Designing a minibinder for the tellurite resistance protein TerB

The target is the tellurite resistance protein TerB from Bacteroidales, or possibly one domain of it. The site combines a helical surface bearing aromatic, aliphatic and charged side chains with neighbouring loops, including a long stretch near the end of the chain.

Target sequence: MIMTKKELYLKTVFCCIACDGDIAEEEIHLIRELGTKDKLFNDMDTERYINAWINEINKRGSMFLQNYLNEIATEDLNEKEQLLLVSLAFNAIEADNRIEYSEVKFFKKIRSRLSISDETILGKFPNKEDFLLPDLKVTELPMWDENIQFNQITIPTHGN

Starting binder, a helical protein of 93 residues: SRHIQLNYYMQYIKEGGVKTPEAVEAFIEYIDAVMKRFPKSTIEALIEMAELLIEWIEELKKDEEYREEYEKLGKEAEALLEELKAKNEELNQ

Here is the predicted structure of the unmutated complex.
Amino acid sequence: MIMTKKELYLKTVFCCIACDGDIAEEEIHLIRELGTKDKLFNDMDTERYINAWINEINKRGSMFLQNYLNEIATEDLNEKEQLLLVSLAFNAIEADNRIEYSEVKFFKKIRSRLSISDETILGKFPNKEDFLLPDLKVTELPMWDENIQFNQITIPTHGN
Amino acid sequence: SRHIQLNYYMQYIKEGGVKTPEAVEAFIEYIDAVMKRFPKSTIEALIEMAELLIEWIEELKKDEEYREEYEKLGKEAEALLEELKAKNEELNQ
């Protein structure tokens, strides 16, 4: 399947809101509003993509997120494109002013697939050091990112 | 707060998740590494984390099998806390 960069950007937002295995109704509303109002996505059938990804993540669980991370790694993104992807990730994670540790960890997985430096990110996005902190490496901390358990994600109803 | 990861680690300490001398040492090394990389934005959180770690080490010292190791690590954590406080004073001048 051929993926456009616009599709990858929208999928970045989706994965950031879904990375803990649960999407709140508010977060689905946010990504739908982004898909209809942002010029970046105005030539896409964004609702179709979002609904398909909800179905896929319900079926595939964490494999859906791993596939997304691999898609980032295989795209040939220049610096401006990587910074746009990072901007969309920050906006998605911070949308409700509550940032969860799982979202910070997921951002670091996205970051590890990119070639831009921490200094480049901080130059464009000051005050984001919390997303760039080193990880503590001990065996008794939960290894969240290897065994994510997904609950079934419920699509807020009015079209199903 | 902007310290979601550091707050998560502090909660882990408060809940008694740190159970070995190796884990205590890892926290000491981590606090030092973050202080060197991002001192201005993290220093107050790192002081709090060091204080929590020191308090928890006092509980770990009750383990007779590892008491001597935890006593040594407690002294290392106290020395680190002094460095953090000195750095904090420097940053606020």

All structures and binding changes here come from computation, and none has been observed experimentally. Each variant is built on the best design so far, the incumbent, and compared with it. Below, residues numbered up to 93 are the binder's, and higher numbers are the target's.

1. What happens with A33E in helix 2 and E44G in helix 3? Prediction: The modelled interaction gets stronger, and this variant becomes the incumbent. A33 has no lasting contact, whereas the longer glutamate reaches the target's P134. Position 44 makes no steady contact before or after. The added reach may explain the gain, but neither mutation is tested alone.

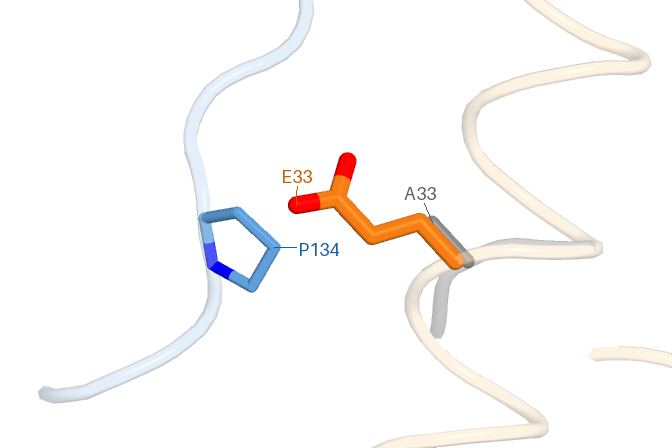
A33E beside P134, with the old side chain gray, the new one orange and the target's residues blue. The close-ups each come from a single predicted structure, whose polar contacts are dashed; the text goes by what most predictions agree on, which may be fewer bonds.

2. What does R2Y, in the binder's opening loop, do? Prediction: Binding is expected to stay about the same, so R2 remains. Arginine's salt bridge with the target's E129 gives way to a tyrosine that only grazes I99 and D130. That bridge apparently contributes little.

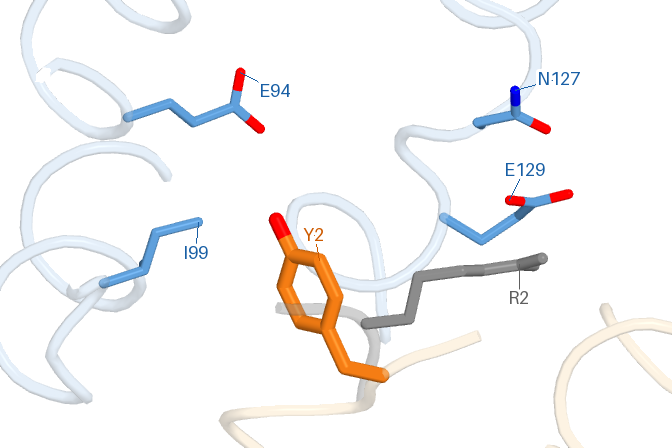
R2Y with target residues E94, I99, N127 and E129.

3. How do Q5I and Y9L, both in helix 1, fare together? Prediction: The pair is expected to hurt. Isoleucine keeps contact with Y101 and L133, but its side chain cannot replace glutamine's hydrogen bonds to K108 and the P134 backbone. Leucine loses tyrosine's contact with Y101 and its hydrogen bond to the L136 backbone. Either mutation could be responsible.

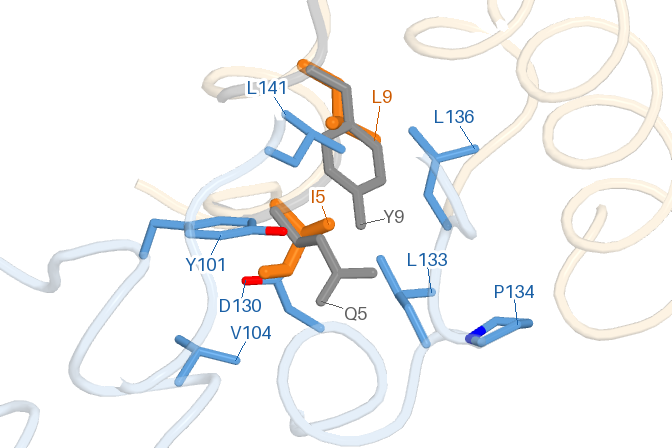
Q5I and Y9L with target residues including Y101, L133, P134 and L136.

4. And Y9L by itself? Prediction: The modelled interaction gets weaker. Y9 lies against Y101, L136 and L141 and bonds to the L136 backbone, while leucine merely brushes the two target leucines. It seems too small to fill this space. This mutation could account for the previous loss, leaving the effect of Q5I unresolved.

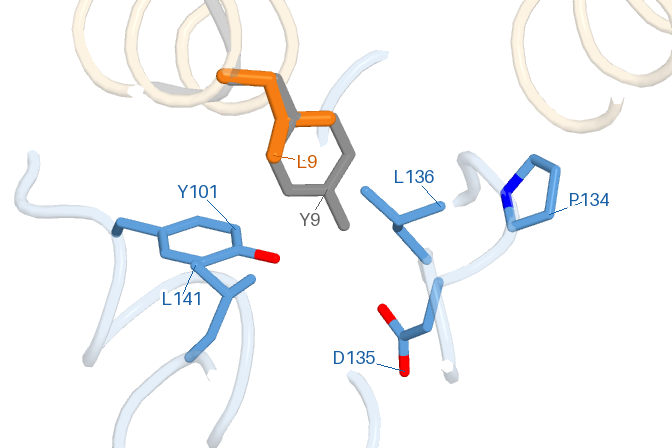
Y9L with target residues including Y101, L136 and L141.

5. What about Q5N in helix 1 with V34I in helix 2? Prediction: Together they are predicted to impair binding. The shorter asparagine keeps a hydrogen bond to K108 and bonds to D130, but leaves Y101, L133 and P134. I34 adds L133 to valine's contact with P134, while E33 loses P134. Shortening position 5 may be costly, though crowding at 34 is also possible.

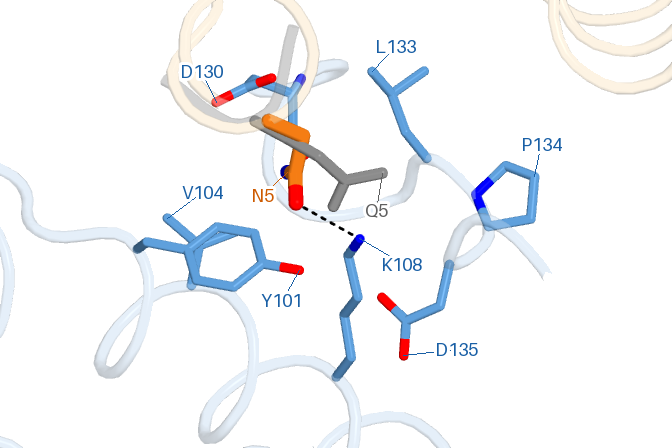
Q5N with target residues including Y101, K108, D130 and P134.

6. What if R2Y is paired with F38I, in the loop after helix 2? Prediction: The combination is predicted to be harmful. Y2 replaces the E129 salt bridge with a hydrogen bond. I38 retains E129 and L133 but misses L132, which phenylalanine reaches. Since R2Y alone makes little difference, loss of the broad ring at 38 is the likelier cause.

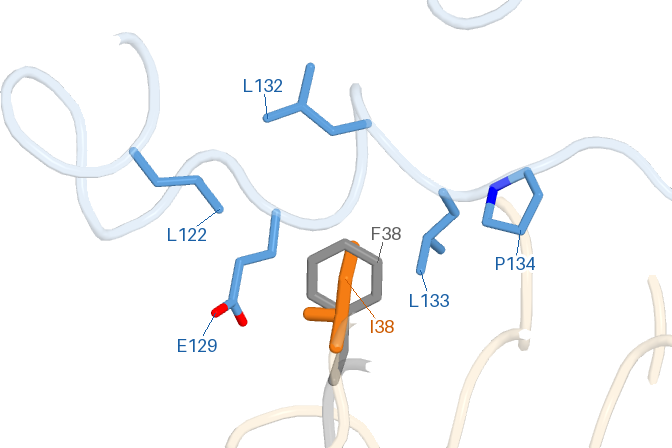
F38I with target residues including E129, L132 and L133.

7. How does H3N, in the opening loop, affect binding? Prediction: It is predicted to improve binding and joins the incumbent. Histidine hardly meets the target's D130, whereas N3 hydrogen-bonds to it through its own backbone. R2 also gains I99 and F38 gains P134, although R37 loses a salt bridge with D118. The smaller side chain may let the loop settle closer.

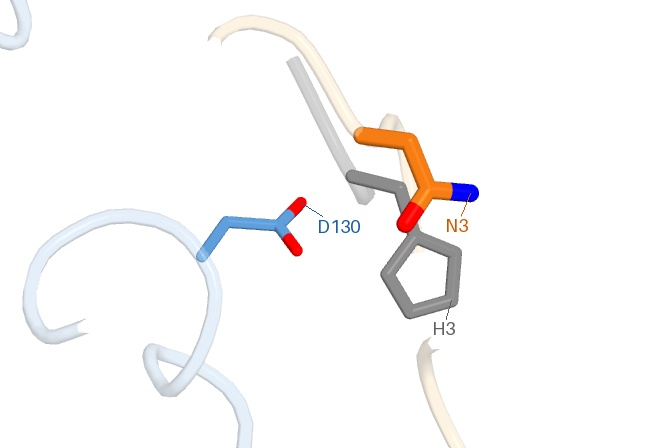
H3N beside target residue D130.

8. What follows from Y9F in helix 1 and E33D in helix 2? Prediction: The modelled interaction gets much weaker. F9 keeps L136 and L141 and touches Y101, but lacks the hydroxyl that bonds to the L136 backbone. D33 still meets P134. Elsewhere, R2 leaves I99 and I4 leaves Y101. The missing hydroxyl is a suspect, but these modest changes do not fully explain so large a drop.

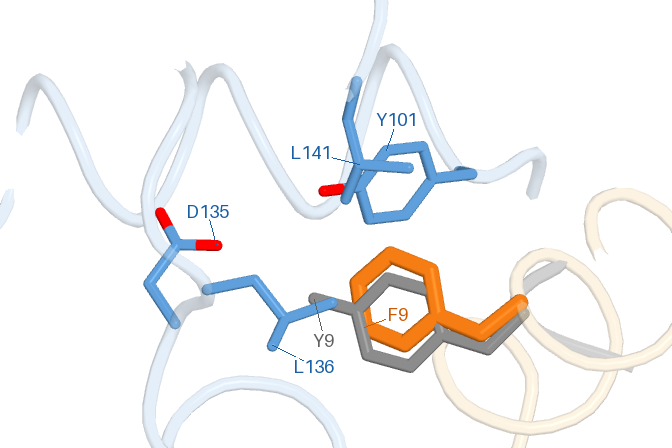
Y9F with target residues Y101, D135, L136 and L141.

9. What is the effect of L6Y in helix 1? Prediction: This single mutation is expected to hurt badly. Leucine rests against the target's L133, a good hydrophobic match. Tyrosine gives that up and bonds to D130 through its backbone instead. New contacts form nearby, but N3 loses its bond to D130, and Y30 loses D135 and its bond to P134. The bulky ring probably shifts how the binder sits.

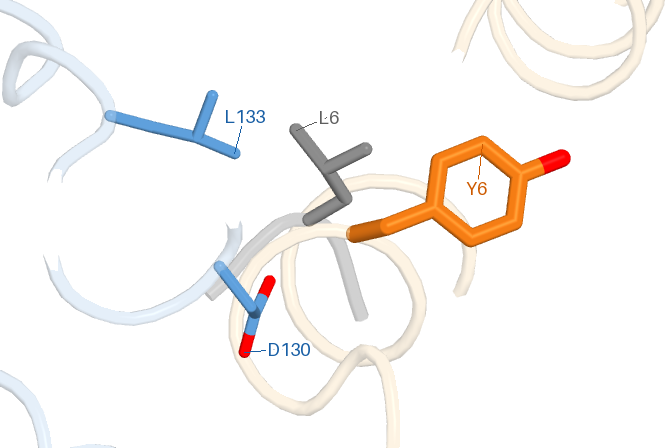
L6Y with target residues D130 and L133.

10. How does I4E in helix 1 combine with the loop mutation F38L? Prediction: Predicted binding is weaker. E4 gains a salt bridge with R98 and a backbone hydrogen bond with I99, but loses isoleucine's contact with V104. L38 trades P134 for L132, and both Y9 and Y12 leave L141. The new polar bonds may not repay the lost hydrophobic contact, though the mutations cannot be separated.

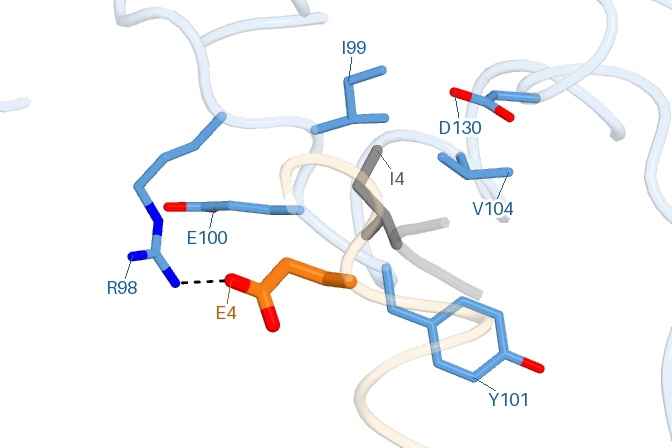
I4E with target residues including R98, I99, Y101 and V104.

11. What comes of Q5E in helix 1 and S41V in helix 3? Prediction: Predicted binding is stronger, and both mutations are carried forward. E5 stays against Y101 and gives up L133 and P134, but forms salt bridges with K105 and K108, where glutamine only hydrogen-bonds to K108. V41 rests against E129 instead of bonding to it. Matching the lysines' charge plausibly helps, although V41 may contribute. Y9 and Y30 lose their hydrogen bonds to the target backbone, so neither bond appears indispensable.

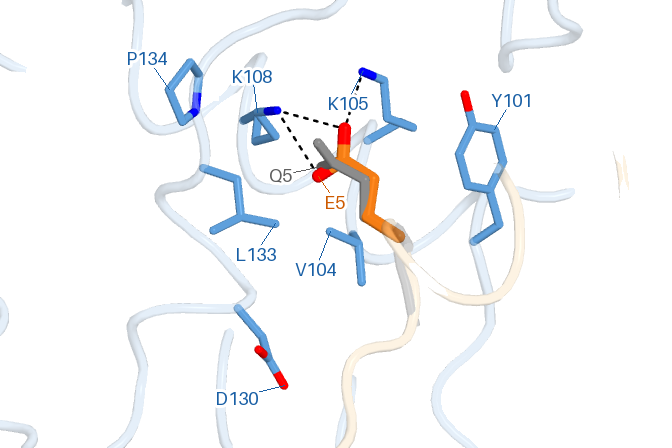
Q5E with target residues including Y101, K105 and K108.

12. What happens with Y30R in helix 2 and T42Q in helix 3? Prediction: Binding is expected to be far weaker, and the binder's placement becomes too uncertain to assign contacts. In the incumbent, Y30 covers P134, D135 and L136, while T42 only skims L133. Replacing that ring with a flexible, charged chain is the more likely cause, but this remains an inference.

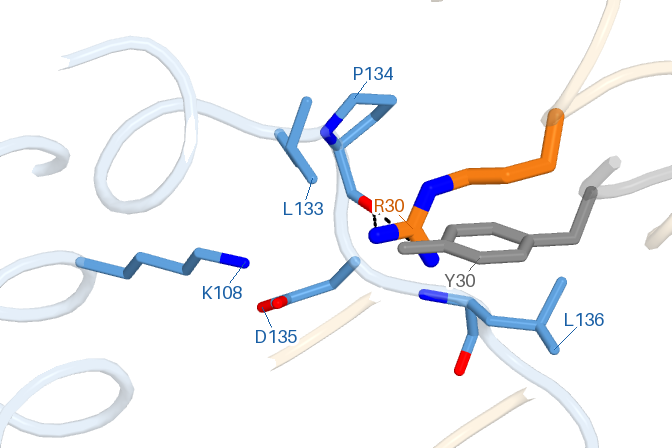
Y30R with target residues including P134, D135 and L136.

13. What about E5T in helix 1 with F27L in helix 2? Prediction: They are predicted to impair binding. The short, neutral threonine hydrogen-bonds to K108 and D130 but forfeits the lysine salt bridges. L27 keeps L136 and no longer reaches V138. Lost charge, lost hydrophobic surface or both could outweigh the added hydrogen bonds.

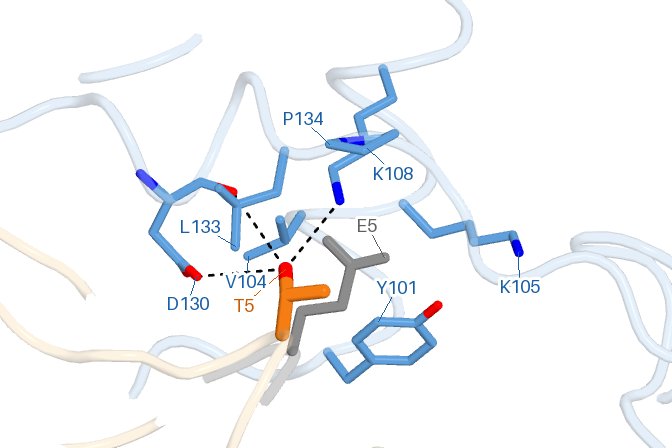
E5T with target residues including K105, K108 and D130.

14. How do Y30F and R37S, both in helix 2, fare? Prediction: The pair is predicted to be harmless but no help, and the incumbent stays. F30 loses P134 yet still covers D135 and L136. S37 drops the D118 salt bridge and only grazes P134. Unless the effects cancel, both that bridge and the hydroxyl at 30 seem expendable.

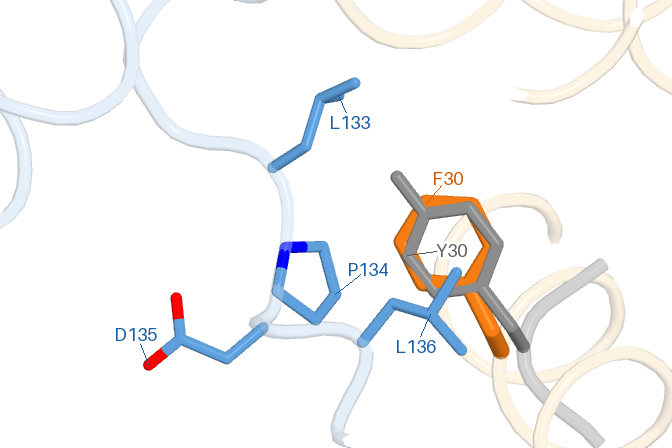
Y30F with target residues L133, P134, D135 and L136.

15. What do Y12I in helix 1 and E33R in helix 2 do? Prediction: The modelled interaction is essentially unchanged, and neither is kept. Isoleucine preserves tyrosine's contact with L141, suggesting that a ring is unnecessary there. R33 exchanges contact with P134 for a hydrogen bond to the D135 backbone, so position 33 may not need a negative charge.

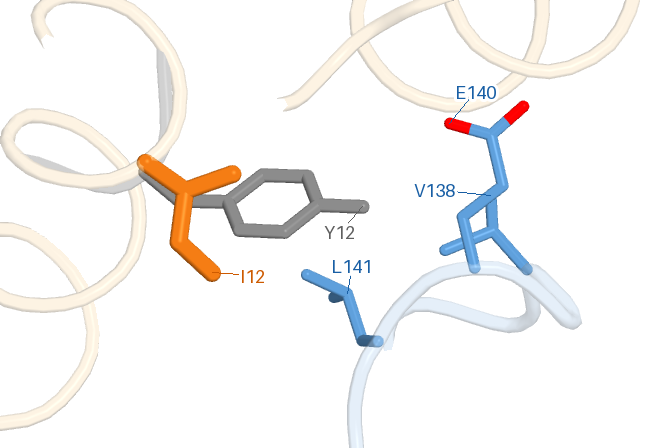
Y12I with target residues V138, E140 and L141.

16. What results from I4T and E5Q in helix 1? Prediction: The modelled interaction gets weaker. T4 keeps I99 and V104, adds E100 and Y101, and bonds to the I99 backbone. Q5 bonds to K108 and the P134 backbone but cannot form salt bridges. The loss fits a preference for glutamate at 5, although the more polar residue at 4 may share responsibility.

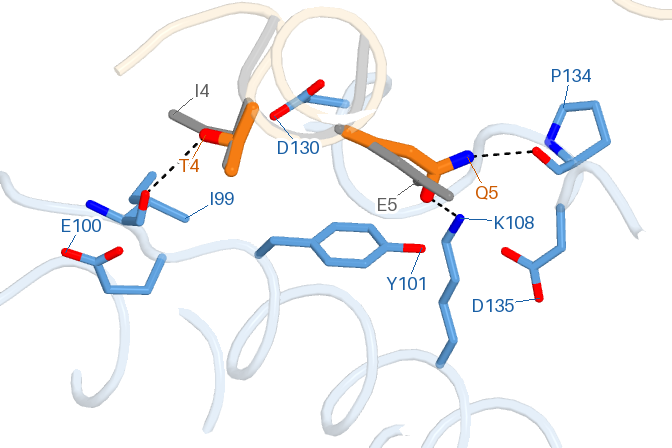
I4T and E5Q with target residues including I99, Y101, K108 and P134.

The best design overall is variant 11, carrying H3N, Q5E, A33E, S41V and E44G. Its predicted binding is much stronger than the starting design's, and its interface is modelled with confidence.

Final sequence: SRNIELNYYMQYIKEGGVKTPEAVEAFIEYIDEVMKRFPKVTIGALIEMAELLIEWIEELKKDEEYREEYEKLGKEAEALLEELKAKNEELNQ

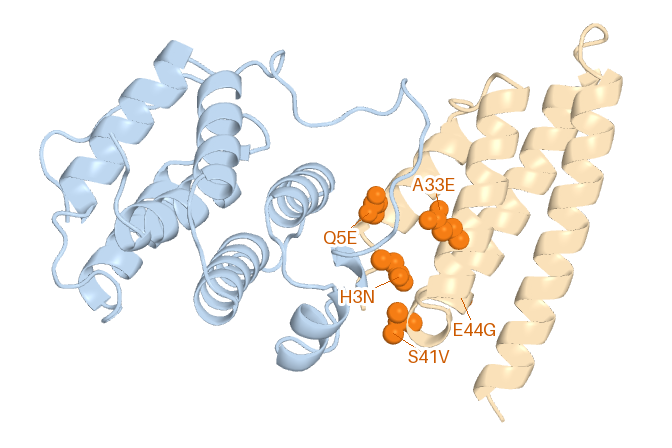
The final complex, with the target pale blue, the binder pale orange and side chains that differ from the start shown as orange spheres.

The predictions favor a binder that fits hydrophobic side chains along the target's loop from L132 to L141 and offers a negative charge to K105 and K108. The clearest evidence, from single mutations, supports leucine at binder position 6 against L133, tyrosine at 9 among Y101, L136 and L141, and asparagine at 3 beside D130. Paired mutations point less firmly to glutamate at 5, isoleucine at 4 against I99 and V104, and aromatic rings at 27, 30 and 38. Positions 2, 12 and 37 appear more tolerant.

The predictions argue against a bulky ring at 6, smaller side chains at 9 or 38, a short or neutral residue at 5, and arginine at 30. They also caution against trading a close hydrophobic fit for extra polar bonds, which repeatedly appear in variants expected to bind more weakly.